Interviewer: We start with an 89-residue minibinder against a PD-(D/E)XK nuclease family transposase from Fibrobacter, possibly just one domain of it.

The target is: MEKVGQFSRLENLHVVSFQFFDAFRESPNYRHKVQLRNQEQRVYFERQTVTLIEVNKFLKQKEKFEGDNSRIAQWLRAIDTLNREADFSEFATDPVFKVLQNEVKLCNFSARYMRCELMKDFDEAWLKHRTACEIAKMLLEQGKLSVAEISAVTKLSEKEISEL

The starting design is: GRLRDISPDELADEIERRFGILARRQFEMILDIASDFDNLRIRAVIDDDDIVIVLRASDDDDDDDVTRFIIGFTKSGDDVIMKIFGFRH

Predicted complex (target, then binder):
């Protein structure tokens, strides 16, 4: 019975976002930890991490990453397997990959999605919006700026800020 | 389990109860983005250890231009892991 104000305790949240575009084209890495930091380079939200995975960068250079046995590399190989219609039995125990396998049959998990600029814009906008919302919450808690001033800084509408 | 239709409010409540407020807020952000589409269908598999969500979003009745999100929540020790896949048909 965990219904009384003590929701599951404050647990750390790790968000792993698989993107079909290269957000950091100059970097040789396909995995990027993204953190909101203040002007003094301190991490603002320690209980939450966001990892961006550049799926296309990994798949274009599979030989380079053959020695990478990390969980994320295994997930990327599963995605590649779904695209190639190869044997998927190795990955079928993960509930997310089970659902992904069924949905790929319906929506063509193809090279078109890997090159779609709309998905790039969508993932980028999502991250920017998330960051703006957290900044707005911090500024509201400080109480030094009006809602209109917070709106100007964060680019969120006053309605969005009121719903935080 | 199997995928079943579920309301956004019921799903958000289940996410919060199992995985906490940060997980709920992240799901709600994705919902806010998806609400810009004319049609949104939400299905989920919910069990004790995992929630897997499929959001299907499209404008008007354009079945050729469908955006899908597959979102998985699970616990790993004291941490919550959220996997997000976004792709367009």
């Amino acid at each position: 019975m965990e219904k009384v104000g003590q929701f599951s305790r404050l647990e750390n949240l790790h968000v792993v976002s698989f993107q079909f575009f290269d957000a950091f084209r100059e970097s040789p890495n396909y995995r990027h930890k993204v953190q909101l930091r203040n002007q003094e380079q301190r991490v603002y939200f320690e209980r939450q991490t966001v990892t961006l995975i550049e799926v296309n960068k990994f798949l274009k250079q599979k030989e380079k990453f053959e020695g990478d046995n990390s969980r994320i590399a295994q997930w990327l190989r599963a995605i590649d397997t779904l695209n190639r219609e190869a044997d998927f039995s190795e990955f079928a125990t993960d509930p997310v990959f089970k659902v992904l396998q069924n949905e790929v049959k319906l929506c063509n998990f193809s090279a078109r999605y890997m090159r779609c600029e709309l998905m790039k814009d969508f993932d980028e906008a999502w991250l920017k919006h998330r960051t703006a919302c957290e900044i707005a919450k911090m500024l509201l808690e400080q109480g030094k700026l009006s809602v209109a001033e917070i709106s100007a800084v964060t680019k969120l509408s006053e309605k969005e800020i009121s719903e935080l | 389990g199997r995928l079943r239709d579920i309301s956004p409010d019921e799903l958000a409540d289940e996410i919060e109860r199992r995985f906490g407020i940060l997980a709920r807020r992240q799901f709600e952000m994705i919902l806010d983005i998806a609400s810009d589409f004319d049609n949104l269908r939400i299905r989920a598999v919910i069990d004790d250890d995992d929630i897997v969500i499929v959001l299907r979003a499209s404008d008007d009745d354009d079945d050729d231009d469908v955006t899908r999100f597959i979102i998985g929540f699970t616990k790993s020790g004291d941490d919550v892991i959220m996997k997000i896949f976004g792709f367009r048909h």

How does it sit?

Designer: Every structure and binding outcome here is computed, not measured. The binder's fourth strand pairs, backbone to backbone, with the target strand running from Asn12 to Phe18. Its sheet covers target helices bearing Trp75, Leu100 and Glu103, while its second helix lies against the target's Leu13, Phe122 and Trp126.

Interviewer: What do the swaps M29Q and D47Q do?

Designer: Predicted binding is much stronger, and this design becomes the baseline. In the second helix, Met29 lay against the target's Trp126, His129 and Arg130; the more polar Gln29 only grazes that area. On the first strand, position 47 sheds a negative charge and now brushes the target's Pro95. Such light contacts don't explain the gain, and neither swap can be credited alone.

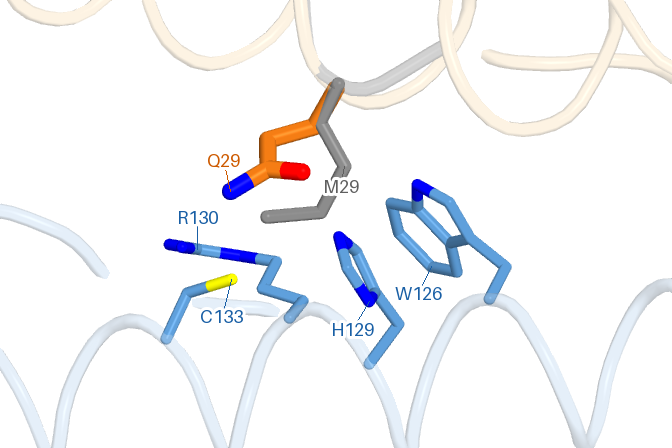
M29Q near the target's Trp126, His129 and Arg130, with the old side chain gray, the new one orange and target residues blue. The close-ups each come from a single predicted structure, whose polar contacts are dashed; the discussion ignores those that don't recur across predictions.

Interviewer: And adding G72E and K83F?

Designer: That makes a better predicted binder, so both carry forward. On the third strand, Gly72 offered no side chain, whereas Glu72 forms a salt bridge with the target's Arg71 and a hydrogen bond with its Trp75. On the fourth, Phe83 gives up lysine's salt bridge to the target's Asp94 but nestles among Val16, Phe18, Arg71, Ile72 and Trp75. A ring plausibly suits that largely nonpolar patch.

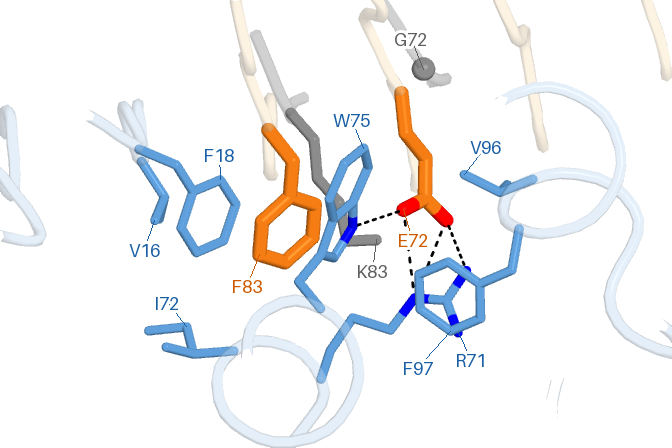
K83F and G72E with the target's Val16, Phe18, Arg71, Ile72 and Trp75.

Interviewer: What about V54L with F87Y?

Designer: Predicted binding is about the same, so the baseline stays. The longer Leu54, on the second strand, reaches the target's Val99 as well as Glu103. Tyr87 gains a hydrogen bond to that glutamate's backbone but loses contact with the target's Cys107, perhaps an even trade.

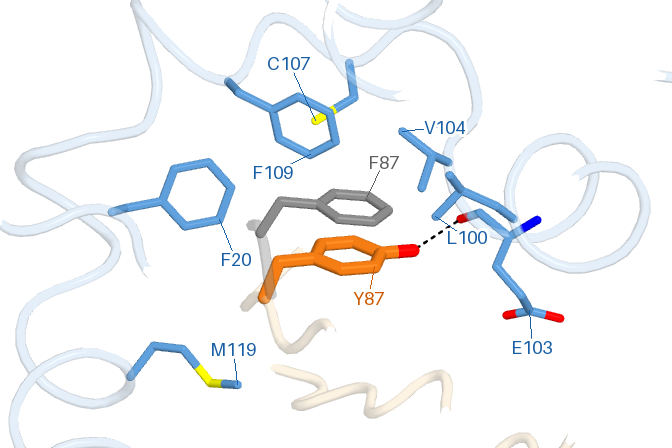
F87Y near the target's Glu103, Val104, Cys107 and Phe109.

Interviewer: How do F83Y and I84L fare?

Designer: They make no real difference to predicted binding. Tyr83 keeps most of phenylalanine's partners. Leu84 exchanges the target's Ser17 for Phe122 and preserves the strand pairing, which relies on backbone atoms.

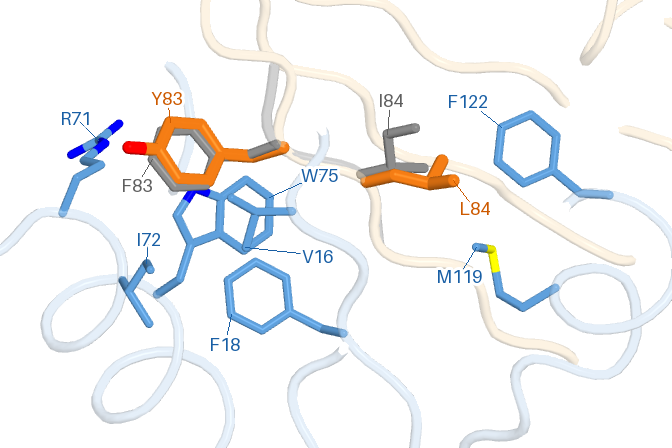
F83Y and I84L with the target's Val16, Phe18, Trp75 and Phe122.

Interviewer: Suppose we take R25M and F69Y.

Designer: Predicted binding holds level. Met25 removes a positive charge near the target's Lys137 and rests on Met138, Leu139 and Gln142. On the third strand, Tyr69 adds the target's Phe122 to its Met119 contact. However, the binder's Ile21 and Leu22 lose backbone hydrogen bonds to the target's Glu11, which may offset those additions.

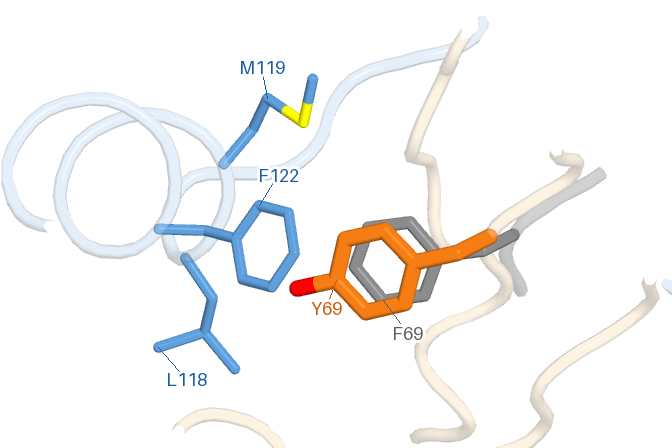
F69Y beside the target's Leu118, Met119 and Phe122.

Interviewer: What happens with R88S and H89N, at the binder's tail?

Designer: The design is a comparable predicted binder. Ser88, like the arginine, only skims the target's Arg115, and Asn89 keeps histidine's contact with the target's Cys107. The tail seems to accept smaller polar residues.

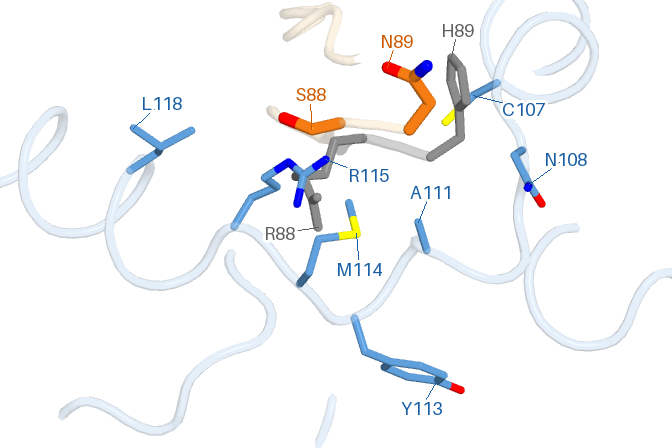
R88S and H89N near the target's Cys107, Met114 and Arg115.

Interviewer: And H89N alongside E16K and Q26E?

Designer: Predicted binding is essentially unchanged. Position 16, in the first helix, has no lasting contact with either charge, and Asn89 still meets the target's Cys107. Glu26 retains glutamine's contacts with the target's Leu13, Val15 and Gln48 and adds a salt bridge to Arg130, without evident benefit.

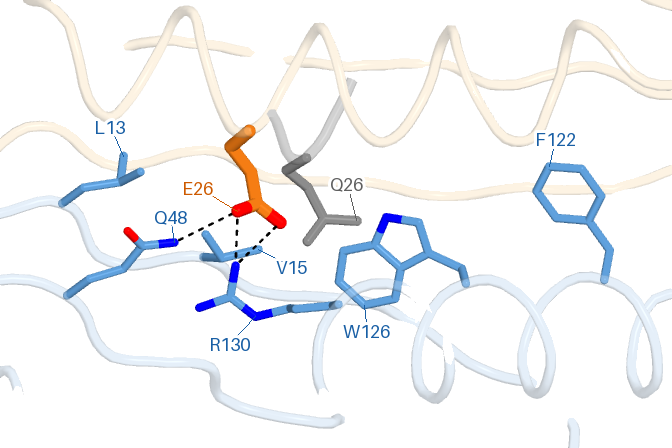
Q26E with the target's Leu13, Val15, Gln48 and Arg130.

Interviewer: How about G20P, R56K and F69Y?

Designer: This is neither a better nor a poorer predicted binder. Pro20, in a loop, leans on the target's Glu11, but the neighboring backbone hydrogen bonds to that residue disappear. Lys56 loses arginine's faint touch on the target's Glu103, and Tyr69 moves from the target's Met119 to Phe122.

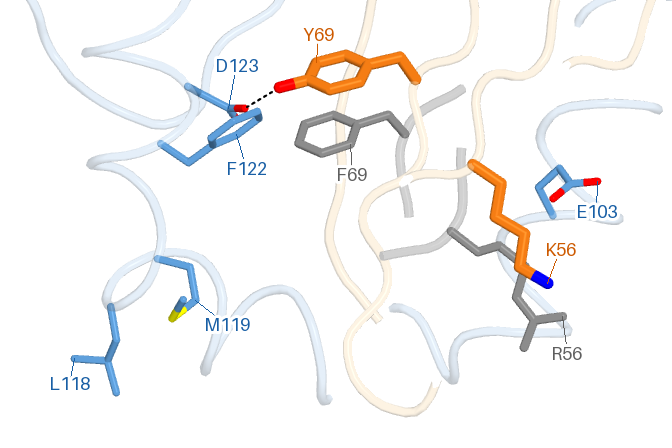
F69Y and R56K near the target's Glu103, Met119 and Phe122.

Interviewer: What comes of L3K with M82L?

Designer: Predicted binding stays about where it was. Near the binder's N-terminus, Lys3 lets go of the target's Val99, apparently a dispensable contact. Leu82 does methionine's job, covering the target's Val15 and pairing with the backbone of His14 and Val16.

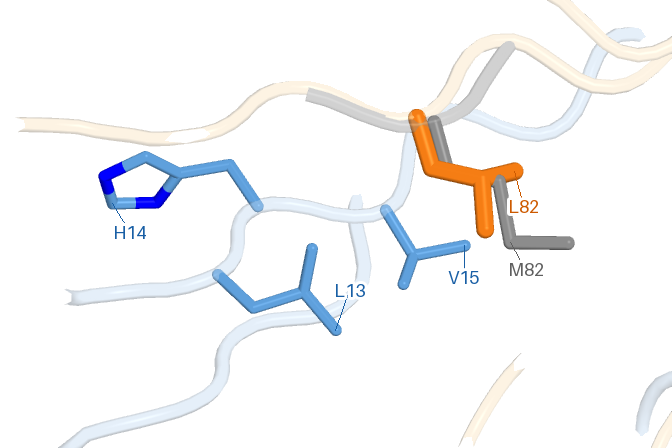
M82L along the target's Leu13, His14 and Val15.

Interviewer: And D65W with R68H?

Designer: The pair leaves predicted binding similar. Despite its bulk, Trp65 hardly reaches the target's Arg115 from its loop, much like the aspartate. His68, on the third strand, replaces arginine's salt bridge to the target's Glu103 with a hydrogen bond and touches Cys107, so a polar partner may suffice there.

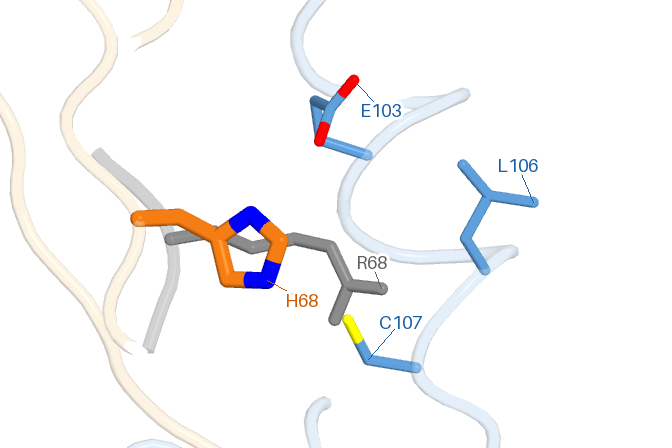
R68H with the target's Glu103, Leu106 and Cys107.

Interviewer: Where do R25Q and E72L take us?

Designer: To much weaker predicted binding, so both are dropped. Gln25 has no lasting contact. Leu72 still meets the target's Val96 but cannot make glutamate's bonds to Arg71 and Trp75. I suspect that loss, since an earlier design gave up Arg25 without harm, though the swaps aren't separated.

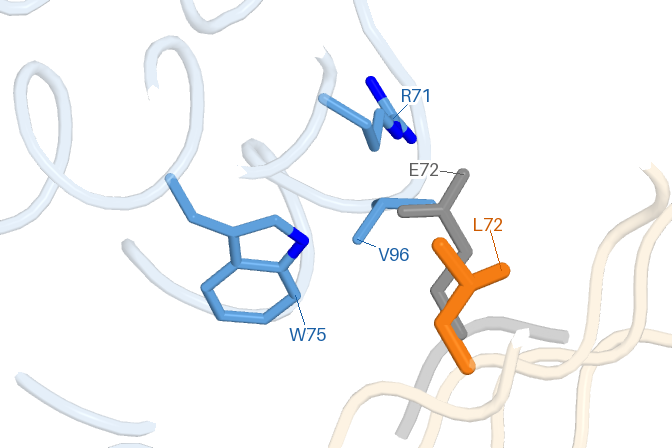
E72L beside the target's Arg71, Trp75 and Val96.

Interviewer: What about Q29M and F83K?

Designer: The result is a far poorer predicted binder, and the baseline stands. Both restore starting residues, and the binder shifts on the target. Met29 makes no lasting contact, while Lys83 loses the target's Arg71 and Ile72. A positive charge may sit badly by that arginine, but either reversal could contribute.

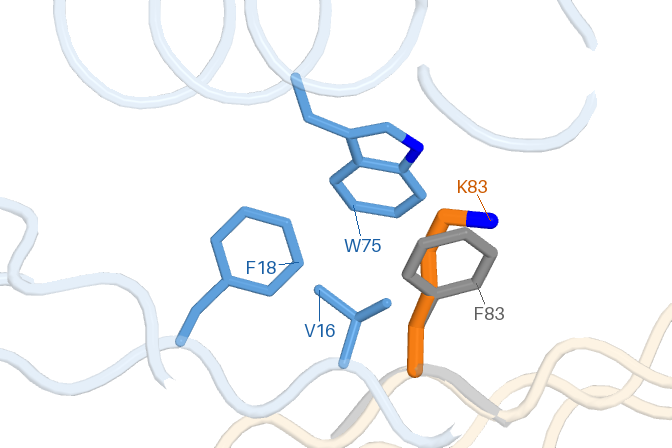
F83K near the target's Val16, Phe18 and Trp75, with the old binder laid onto the new pose.

Interviewer: And G86K with H89N?

Designer: Predicted binding is little changed. Gly86, on the fourth strand, only brushed the target's Phe18 and Met114; lysine finds room against Met119. Asn89 again stays on the target's Cys107.

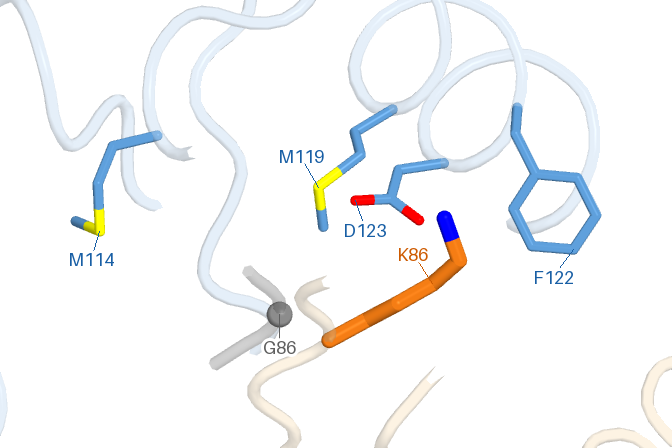
G86K near the target's Met114, Met119 and Phe122.

Interviewer: What do R43L and R88K do?

Designer: They give an equivalent predicted binder. Leu43, on the first strand, forfeits a salt bridge to the target's Glu103, while Lys88 settles against the target's Leu118. That bridge looks expendable, possibly because the binder's Arg68 also serves the glutamate.

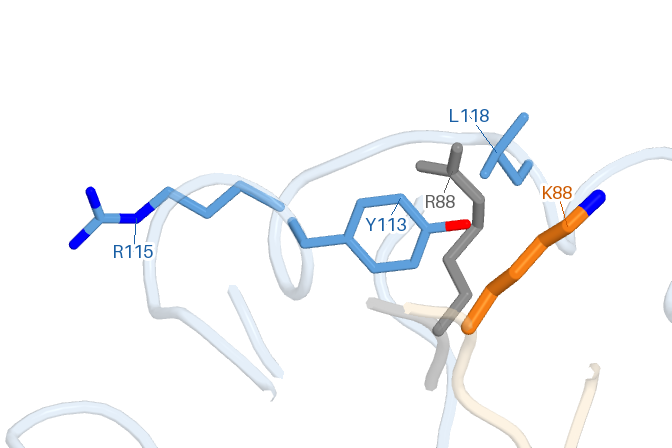
R88K near the target's Tyr113, Arg115 and Leu118.

Interviewer: How does the design with M82Y and F83L compare?

Designer: Its predicted binding roughly matches the baseline's. Tyr82 maintains the strand pairing and the contact with the target's Val15. Leu83 reaches the same partners as phenylalanine, suggesting a ring isn't essential.

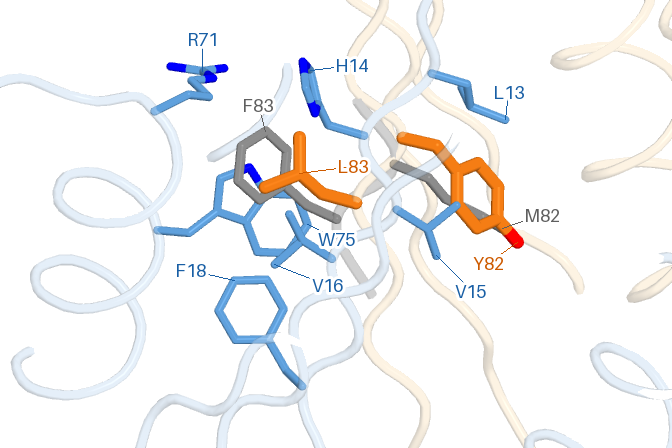
F83L and M82Y with the target's Val15, Val16, Phe18 and Trp75.

Interviewer: And A23V with F83M?

Designer: Predicted binding is weaker, so neither is kept. Val23, in the second helix, still grazes the target's Leu13 but no longer Glu11. Met83 keeps all of phenylalanine's partners, so the contacts offer little explanation. Methionine's flexibility could cost something, as could valine's poor fit to helices.

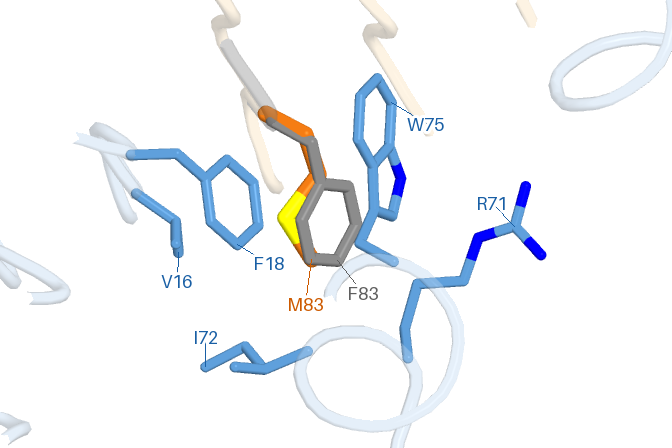
F83M among the target's Val16, Phe18, Arg71, Ile72 and Trp75.

Interviewer: What about I33M, D50I and F85L?

Designer: Predicted binding is stronger, and all three join the baseline. Met33, in the second helix, stays on the target's Phe122. On the second strand, Ile50 replaces an unengaged charge and lightly touches the target's Arg71, Pro95 and Val96, while the binder's Val52 regains Pro95. The smaller Leu85 keeps the target's Phe18, Trp75, Ile79 and Leu100 but releases Phe20 and Phe109. The nonpolar surfaces may fit more comfortably, though no swap is isolated.

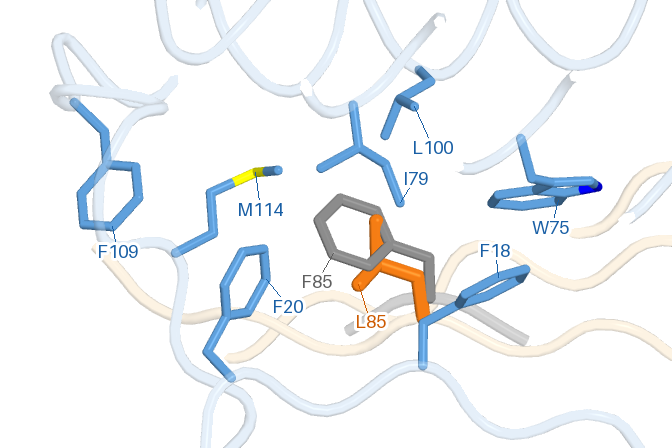
F85L among the target's Phe18, Phe20, Trp75, Ile79, Leu100 and Phe109.

Interviewer: And R43I, E72I and H89Y?

Designer: That design is a much poorer predicted binder and is set aside. Ile43 loses the bridge to the target's Glu103, and Tyr89 leaves the target's Cys107. Ile72 touches the target's Trp75 and Val96 but lacks glutamate's polar bonds. Both designs with a nonpolar residue at 72 fall sharply, which implicates that position without proving it responsible.

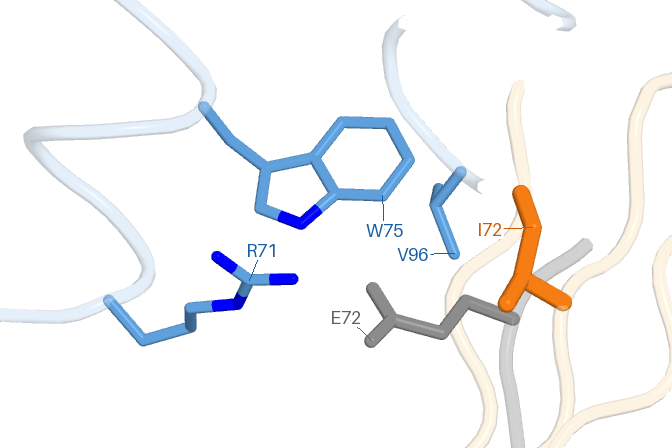
E72I beside the target's Arg71, Trp75 and Val96.

Interviewer: Which design comes out best overall?

Designer: The one carrying M29Q, I33M, D47Q, D50I, G72E, K83F and F85L. It is a far better predicted binder than the start, with a confidently modelled interface.

Its sequence is: GRLRDISPDELADEIERRFGILARRQFEQILDMASDFDNLRIRAVIQDDIIVIVLRASDDDDDDDVTRFIIEFTKSGDDVIMFILGFRH

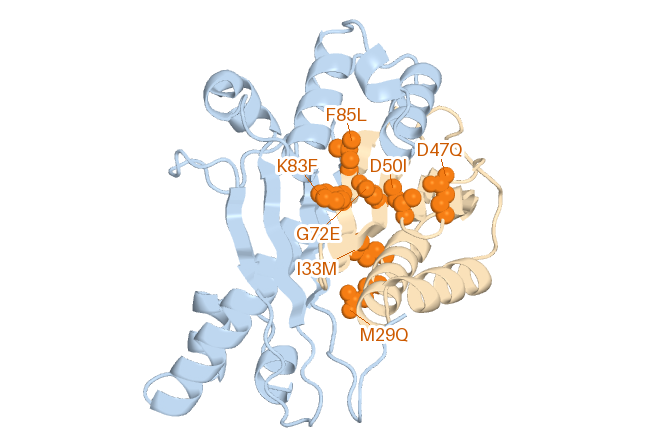
The final complex, with the target pale blue, the binder pale orange and side chains that differ from the start as orange spheres.

Interviewer: So what does this target want from a binder?

Designer: The predictions favor a strand, through binder positions 80 to 84, that pairs with the target's Asn12 to Phe18. Beside it, they favor phenylalanine at 83, with tyrosine or leucine tolerated, and leucine at 85, covering the patch around the target's Phe18 and Trp75. Glutamate at 72 supplies a polar partner for the target's Arg71 and Trp75.

Around that core, the best design has nonpolar residues at 33, 50, 52 and 87, glutamines at 29 and 47, and arginines facing the target's Glu103. Its swaps arrived in groups, so their individual worth is uncertain. The predictions argue against nonpolar residues at 72, against restoring Met29 and Lys83 together and, more tentatively, against Val23 with Met83. Extra contacts at the edges generally leave predicted binding unchanged.